# Mutating a minibinder against a Longitudinals lacking-like protein

An isoleucine, the last of three in a row along a β-strand, sits at the heart of this site on Longitudinals lacking protein-like isoform X1, from Eumalacostraca. All structures and changes in binding described here are computed; none is measured.

Target: MSDDQQFCLRWNEFQSNMVSSFRHLREEKSFTDVTLACDGQTCKAHKMVLSACSPYFKALLELTILQENPSKHPIIILKDVPFNHLTSILEYMYAGEVNVAQAELPAFLKTAERLKVKGLAEVNQNDRQDR

Starting binder: GERVIVEIELGEDPDLIVPIEFDADDDDEDSKIEAAKAIYKAYKKIKEEGLDEDGIDFLKEVIKFLMKKFPQFKDVLEEVLEEIQ

Modelled complex:
Amino acid sequence: MSDDQQFCLRWNEFQSNMVSSFRHLREEKSFTDVTLACDGQTCKAHKMVLSACSPYFKALLELTILQENPSKHPIIILKDVPFNHLTSILEYMYAGEVNVAQAELPAFLKTAERLKVKGLAEVNQNDRQDR
Amino acid sequence: GERVIVEIELGEDPDLIVPIEFDADDDDEDSKIEAAKAIYKAYKKIKEEGLDEDGIDFLKEVIKFLMKKFPQFKDVLEEVLEEIQ
Repeated sequence: MSDDQQFCLRWNEFQSNMVSSFRHLREEKSFTDVTLACDGQTCKAHKMVLSACSPYFKALLELTILQENPSKHPIIILKDVPFNHLTSILEYMYAGEVNVAQAELPAFLKTAERLKVKGLAEVNQNDRQDR
Repeated sequence: GERVIVEIELGEDPDLIVPIEFDADDDDEDSKIEAAKAIYKAYKKIKEEGLDEDGIDFLKEVIKFLMKKFPQFKDVLEEVLEEIQ
């Protein structure tokens, strides 16, 4: 047997474990570094998750003010976003799935498209979702 | 750090972000003046962008949110809220 033989070491539950771990961190508010607000209500999240799942949030979080004050905890207040849409979008970003009532689905997808949520924006995409 | 940065998203264009930045850790007179100035700066920016009624109404909701989240600034923020009515 050659000394340069390679072996694949695999963690079969890697994806499920990572999902549950990030959801747990958000529920505990551990390492959360951004607050999102709408409808007078707030929730905390991780900039890395928002940025990885939404080019819209990535652009917001890269603004000069946030870059110049990296140790500060930003509060981002979103106009015209229902809080229940925001919480459903966060669940989707952290878990990769979310349950949405059939009656709410068109409005929810419009919000997800506005926020450029990966995987959801393509379903209901308009060319310039702000015109 | 102890400096809170509030970014107000107006509409769907990230270029229409109105920042409100002030030190929220202290309740001295300088901190209250800074908070009031930050709100007035946001007010002027919304007026300059031509977003008067929608933008000002939203700024009023932001001020109410900040009054609840930072009770030490409630009185100065309430005064600002009355002045931009």

That isoleucine is the target's Ile77. The 85-residue binder pairs its first strand with the backbone of Ile75 and Ile77, while its second helix covers their side chains. Each candidate mutates the binder and is compared with the running best, initially the starting design.

## Phe58Met

Can methionine replace this phenylalanine in the second helix?

Prediction: Binding is expected to weaken greatly. Phe58 rests against the target's Lys79, but the mutant cannot be placed reliably. A flexible chain may be a poor substitute for the rigid ring.

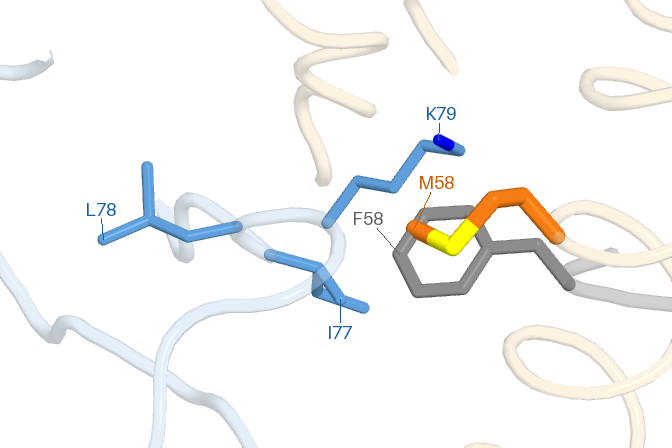
Phe58Met near the target's Ile77, Leu78 and Lys79, with the old side chain gray, the new one orange and target residues blue. Here and below, any dashes link polar atoms that lie close in one sampled model; only those that persist from model to model count as bonds in the text.

## Lys69Arg

What does exchanging positive side chains in the same helix do?

Prediction: The effect is essentially neutral. Lysine lies against the target's Ile75, whereas arginine only grazes it, apparently at little cost. The starting design remains the running best.

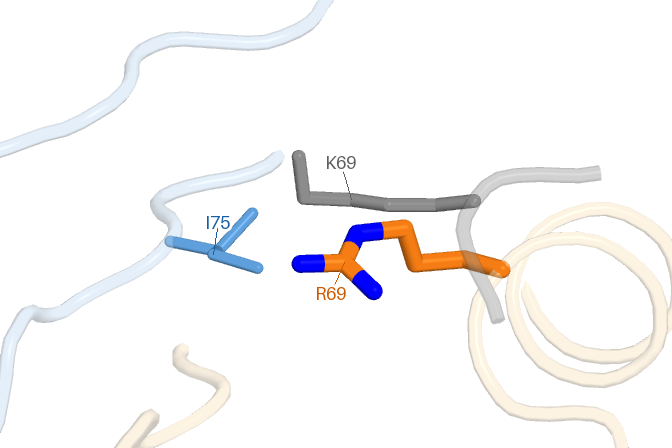
Lys69Arg beside the target's Ile75.

## Phe58Tyr

What follows from adding a hydroxyl to the ring at 58?

Prediction: The effect is strongly negative. Phenylalanine's contact with the target's Lys79 gives way to an uncertain binding arrangement, so the hydroxyl's role cannot be read from contacts.

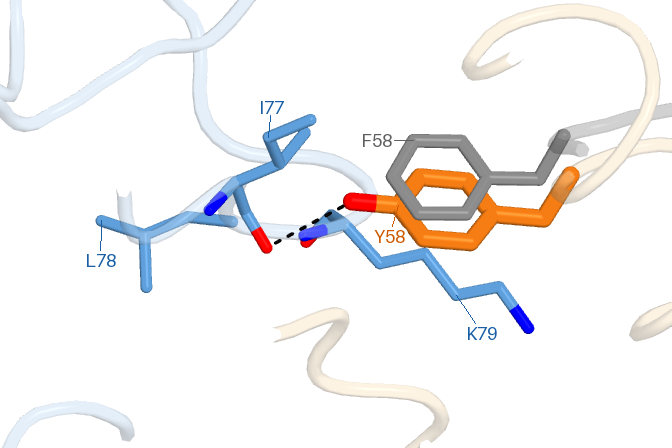
Phe58Tyr near the target's Ile77, Leu78 and Lys79.

## Val4Ile

How does a larger branched residue fare in the first strand?

Prediction: Expected binding is about unchanged, and the mutation is left behind. Valine only brushes the target's Ile75, and isoleucine makes no consistent contact. The binder's Pro14 reaches the target's Ala59 without evident benefit.

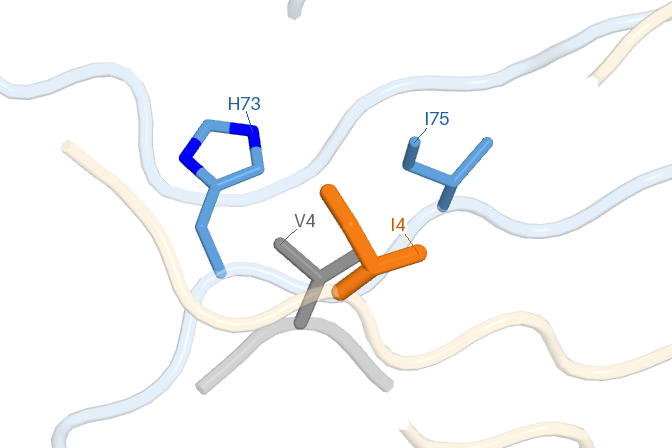
Val4Ile near the target's His73 and Ile75.

## Pro14Phe

What happens when this loop proline becomes aromatic?

Prediction: The mutation is predicted to weaken binding. Proline leans on the target's Tyr56, while phenylalanine finds no lasting partner. Proline may also help shape the loop.

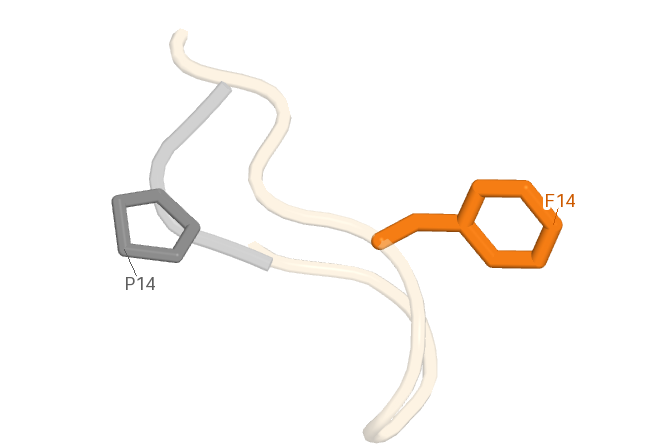
Pro14Phe, with the old binder overlaid on the new pose and no target residue close enough to draw.

## Phe65Ser

Does a small polar residue suit this position in the second helix?

Prediction: The effect is negative and large. Phe65 spans the target's Ala37, Thr42, Ile75 and Ile77, and the serine mutant has no dependable placement. Serine probably cannot cover this mostly nonpolar patch.

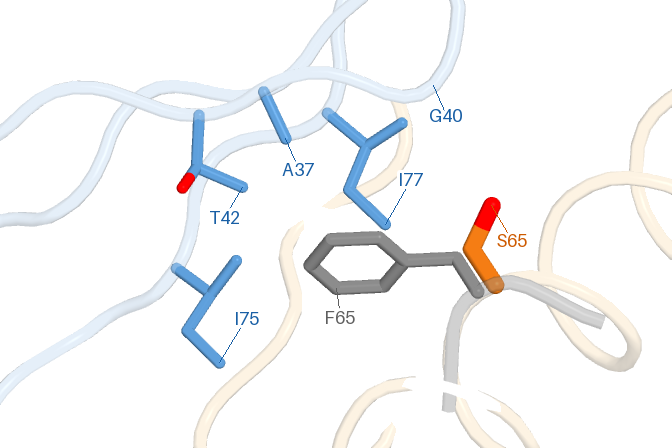
Phe65Ser with the target's Ala37, Thr42, Ile75 and Ile77.

## Glu9Asp

What comes of shortening this acidic side chain in the first strand?

Prediction: The effect is positive, and this candidate becomes the running best. Like glutamate, aspartate touches and hydrogen-bonds to the target's Tyr56. It adds a salt bridge to Arg114, contacts with Leu60 and Leu78, and backbone hydrogen bonds to Ile77 and Lys79. The shorter chain plausibly lets the strands pair further, outweighing the lost contact between binder Phe70 and target Ile75.

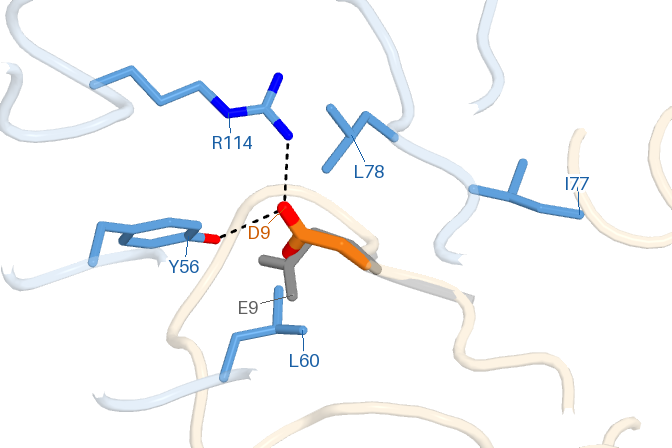
Glu9Asp among the target's Tyr56, Leu60, Ile77, Leu78 and Arg114.

## Glu21Arg

How does reversing this charge in the second strand play out?

Prediction: The mutation is predicted to strengthen binding and joins Asp9 in the running best. Glu21 sits near the target's Glu68, a like charge. Arginine instead forms a salt bridge with it and hydrogen-bonds to the target's Gln67. The binder's Arg3 also gains a bridge to Glu68, while its Pro14 leaves the target's Tyr56 and Ala59. Turning repulsion into attraction likely explains the gain.

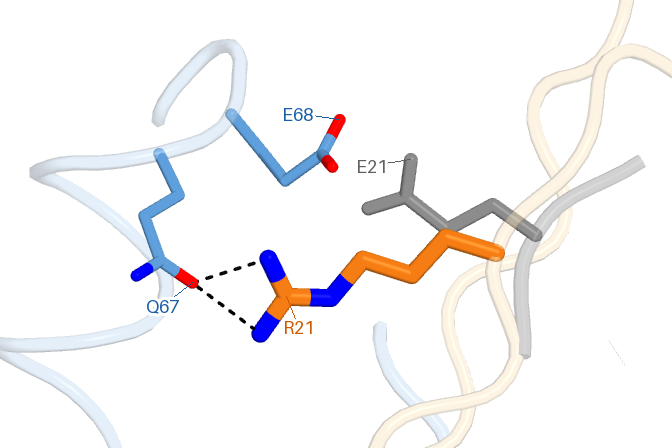
Glu21Arg with the target's Gln67 and Glu68.

## Phe58Trp

What does a larger ring do at 58?

Prediction: A large loss of binding is expected. Phe58 now contacts the target's Ile77 and Lys79, and tryptophan adds Leu78. However, the binder's Asp9 loses its packing against target Tyr56 and its backbone bond to Lys79. The extra bulk may disturb the strand pairing.

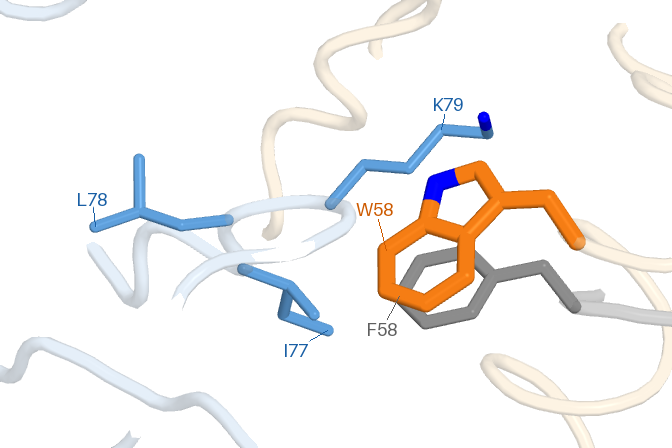
Phe58Trp against the target's Ile77, Leu78 and Lys79.

## Ile17Asn

Can an amide stand in for this second-strand isoleucine?

Prediction: The effect is negative. Isoleucine lightly touches the target's Tyr56 and Leu60; asparagine keeps neither contact. The binder shifts, gaining backbone bonds to target His73 but pulling its Ile5 off Glu68, Lys72 and Pro74. Ile17 may help position the sheet.

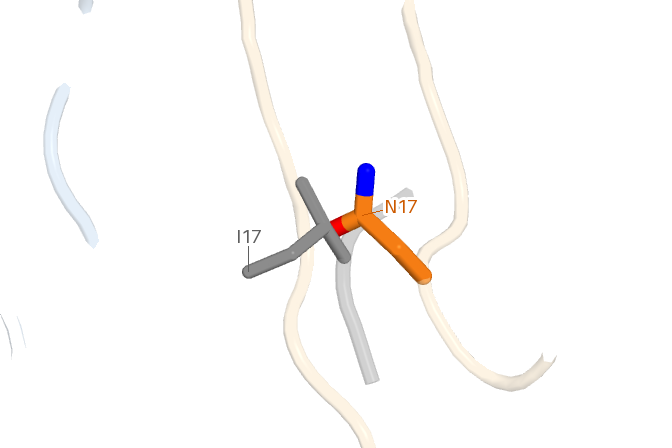
Ile17Asn, with the old binder overlaid on the new pose and no target residue near enough to show.

## Phe58Ala

What if position 58 carries only a methyl group?

Prediction: Modelled binding weakens sharply. Alanine loses the target's Ile77 and scarcely reaches Lys79. The binder moves, again gaining backbone bonds to target His73 and losing side-chain contacts at its own Ile5. With smaller and larger replacements both faring badly, this spot seems to need a close fit.

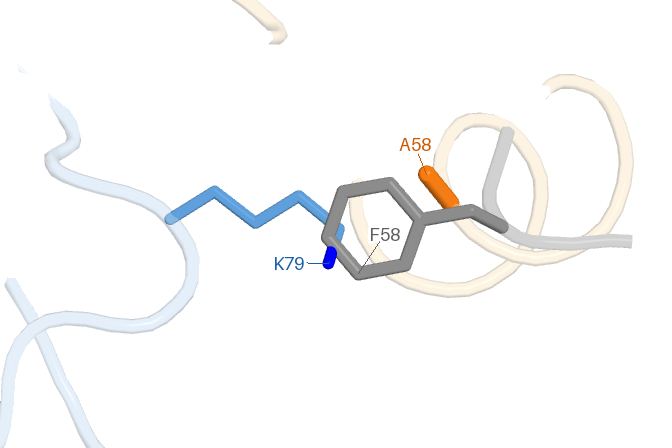
Phe58Ala near the target's Lys79, with the old binder overlaid on the new pose.

## Leu10Phe

How does an aromatic residue fare just after the first strand?

Prediction: The effect is positive, so Phe10 joins Asp9 and Arg21 in the running best. Both leucine and phenylalanine only skim the target's Lys79, so direct contact does not explain the gain. The binder's Asp54 now forms a salt bridge with Lys79, suggesting an indirect benefit.

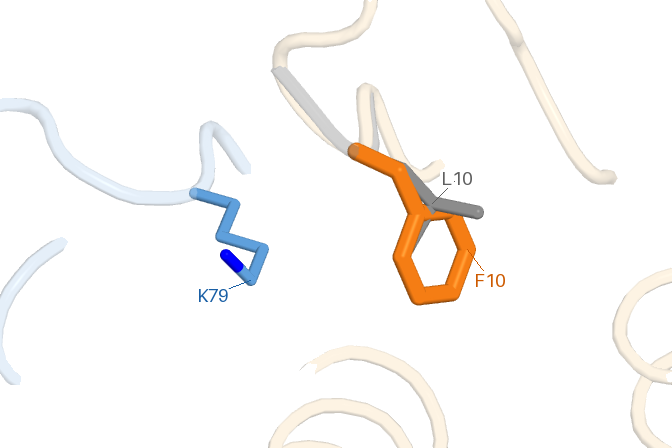
Leu10Phe near the target's Lys79.

## Arg21Asp

What does a short acidic residue do at 21?

Prediction: This mutation is predicted to weaken binding. Arginine's bonds to the target's Gln67 and Glu68 vanish, leaving faint contact with Gln67 and Asn69. The binder's Arg3 also loses its bridge to Glu68. Both acids fare worse than arginine here, consistent with a preference for positive charge.

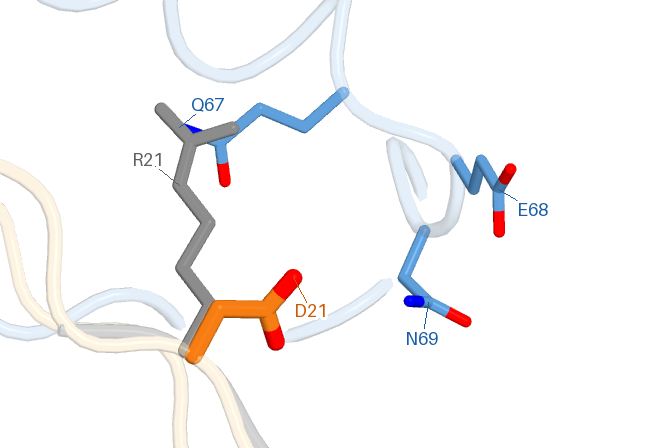
Arg21Asp with the target's Gln67, Glu68 and Asn69.

## Ile5Pro

How does proline behave within the first strand?

Prediction: The effect is strongly negative. Position 5 keeps a backbone bond to the target's Ile75 and contacts with Glu68 and Pro74, but trades Lys72 for Thr64. The binder's Phe65 also loses Ile75. Proline lacks a backbone NH and has restricted geometry, so it may distort the strand.

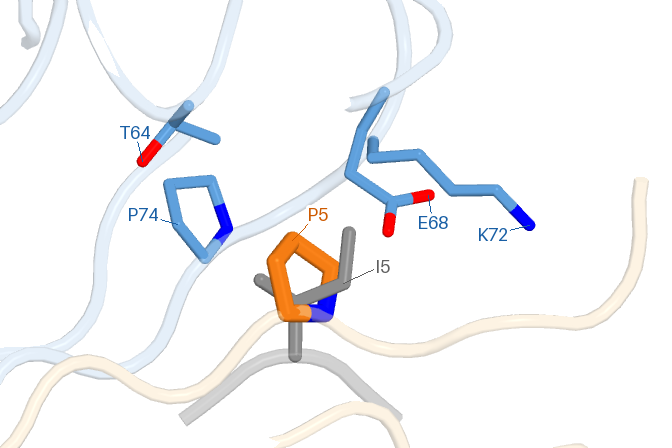
Ile5Pro among the target's Thr64, Glu68, Lys72 and Pro74.

## Asp15Asn

What follows from neutralizing this loop aspartate?

Prediction: Expected binding weakens. Aspartate has a glancing contact with the target's Tyr56, and asparagine has no persistent one. So small a difference leaves the result unexplained.

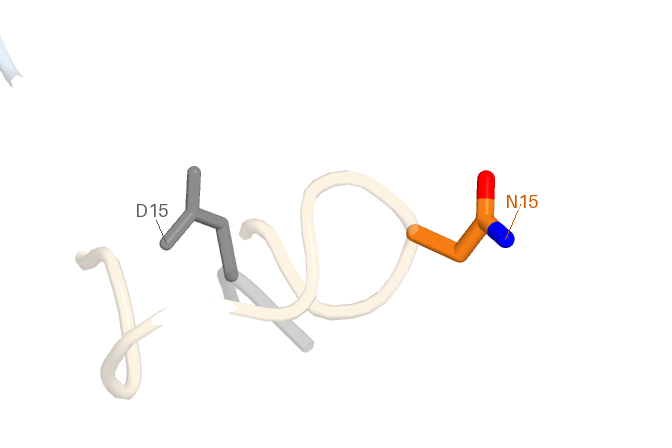
Asp15Asn, with the old binder overlaid on the new pose and no target residue within drawing range.

## Arg3Ile

What does a hydrophobic residue do early in the first strand?

Prediction: The mutation is predicted to weaken binding substantially. Arg3 forms a salt bridge with the target's Glu68 and lies along Lys72, while isoleucine merely grazes Ser71. The binder's Ile5 also loses the target's Glu68, Lys72 and Pro74. Arginine's charge and reach probably secure this end of the strand.

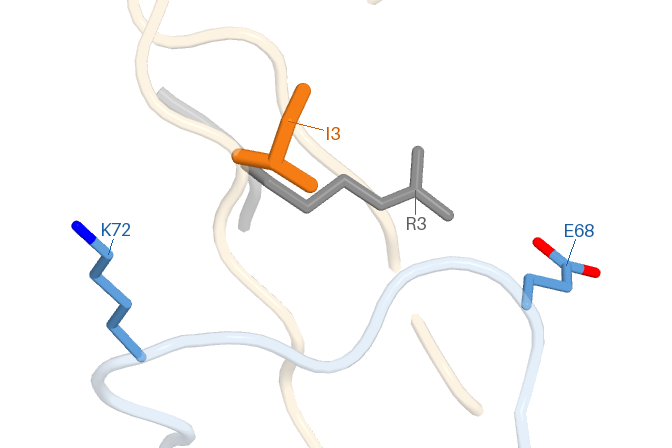
Arg3Ile near the target's Glu68 and Lys72.

## Phe58Tyr in the updated binder

How does tyrosine fare with Asp9, Phe10 and Arg21 present?

Prediction: The effect is again negative, though smaller than in the starting design. Both rings contact the target's Ile77 and Lys79, so contacts do not explain the loss. The hydroxyl may be awkward to accommodate.

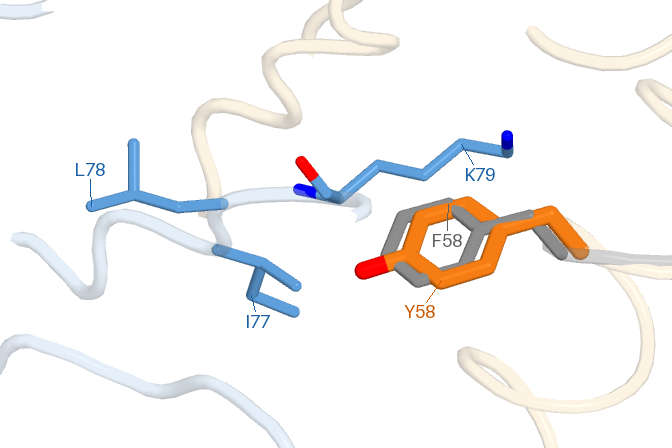
Phe58Tyr in the updated binder, beside the target's Ile77, Leu78 and Lys79.

## The resulting design

The overall best is Glu9Asp+Leu10Phe+Glu21Arg. It is predicted to bind far more strongly than the starting design, with a confidently modelled interface.

Final binder: GERVIVEIDFGEDPDLIVPIRFDADDDDEDSKIEAAKAIYKAYKKIKEEGLDEDGIDFLKEVIKFLMKKFPQFKDVLEEVLEEIQ

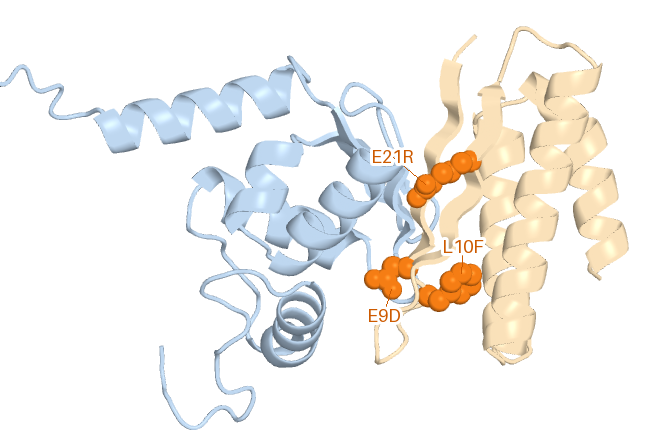
The final complex, with the target pale blue, the binder pale orange and the mutated side chains as orange spheres.

## What this target wants

The predictions favor a binder strand that pairs with the target's Ile75, Ile77 and Lys79 through binder positions 5, 7 and 9. At 9, aspartate is preferred to glutamate and engages the target's Tyr56 and Arg114. Arginines at binder positions 3 and 21 complement the target's Glu68.

They also favor a hydrophobic cover over the target's Ile75 and Ile77, supplied by binder Val6, Phe58, Val62 and Phe65, with phenylalanine outperforming every alternative tried at 58. Binder Phe10 appears to help indirectly, perhaps by letting Asp54 reach the target's Lys79.

The changes they disfavor in the binder are proline at 5, an acid at 21, isoleucine at 3, serine at 65, phenylalanine at 14 and asparagine at 15 or 17.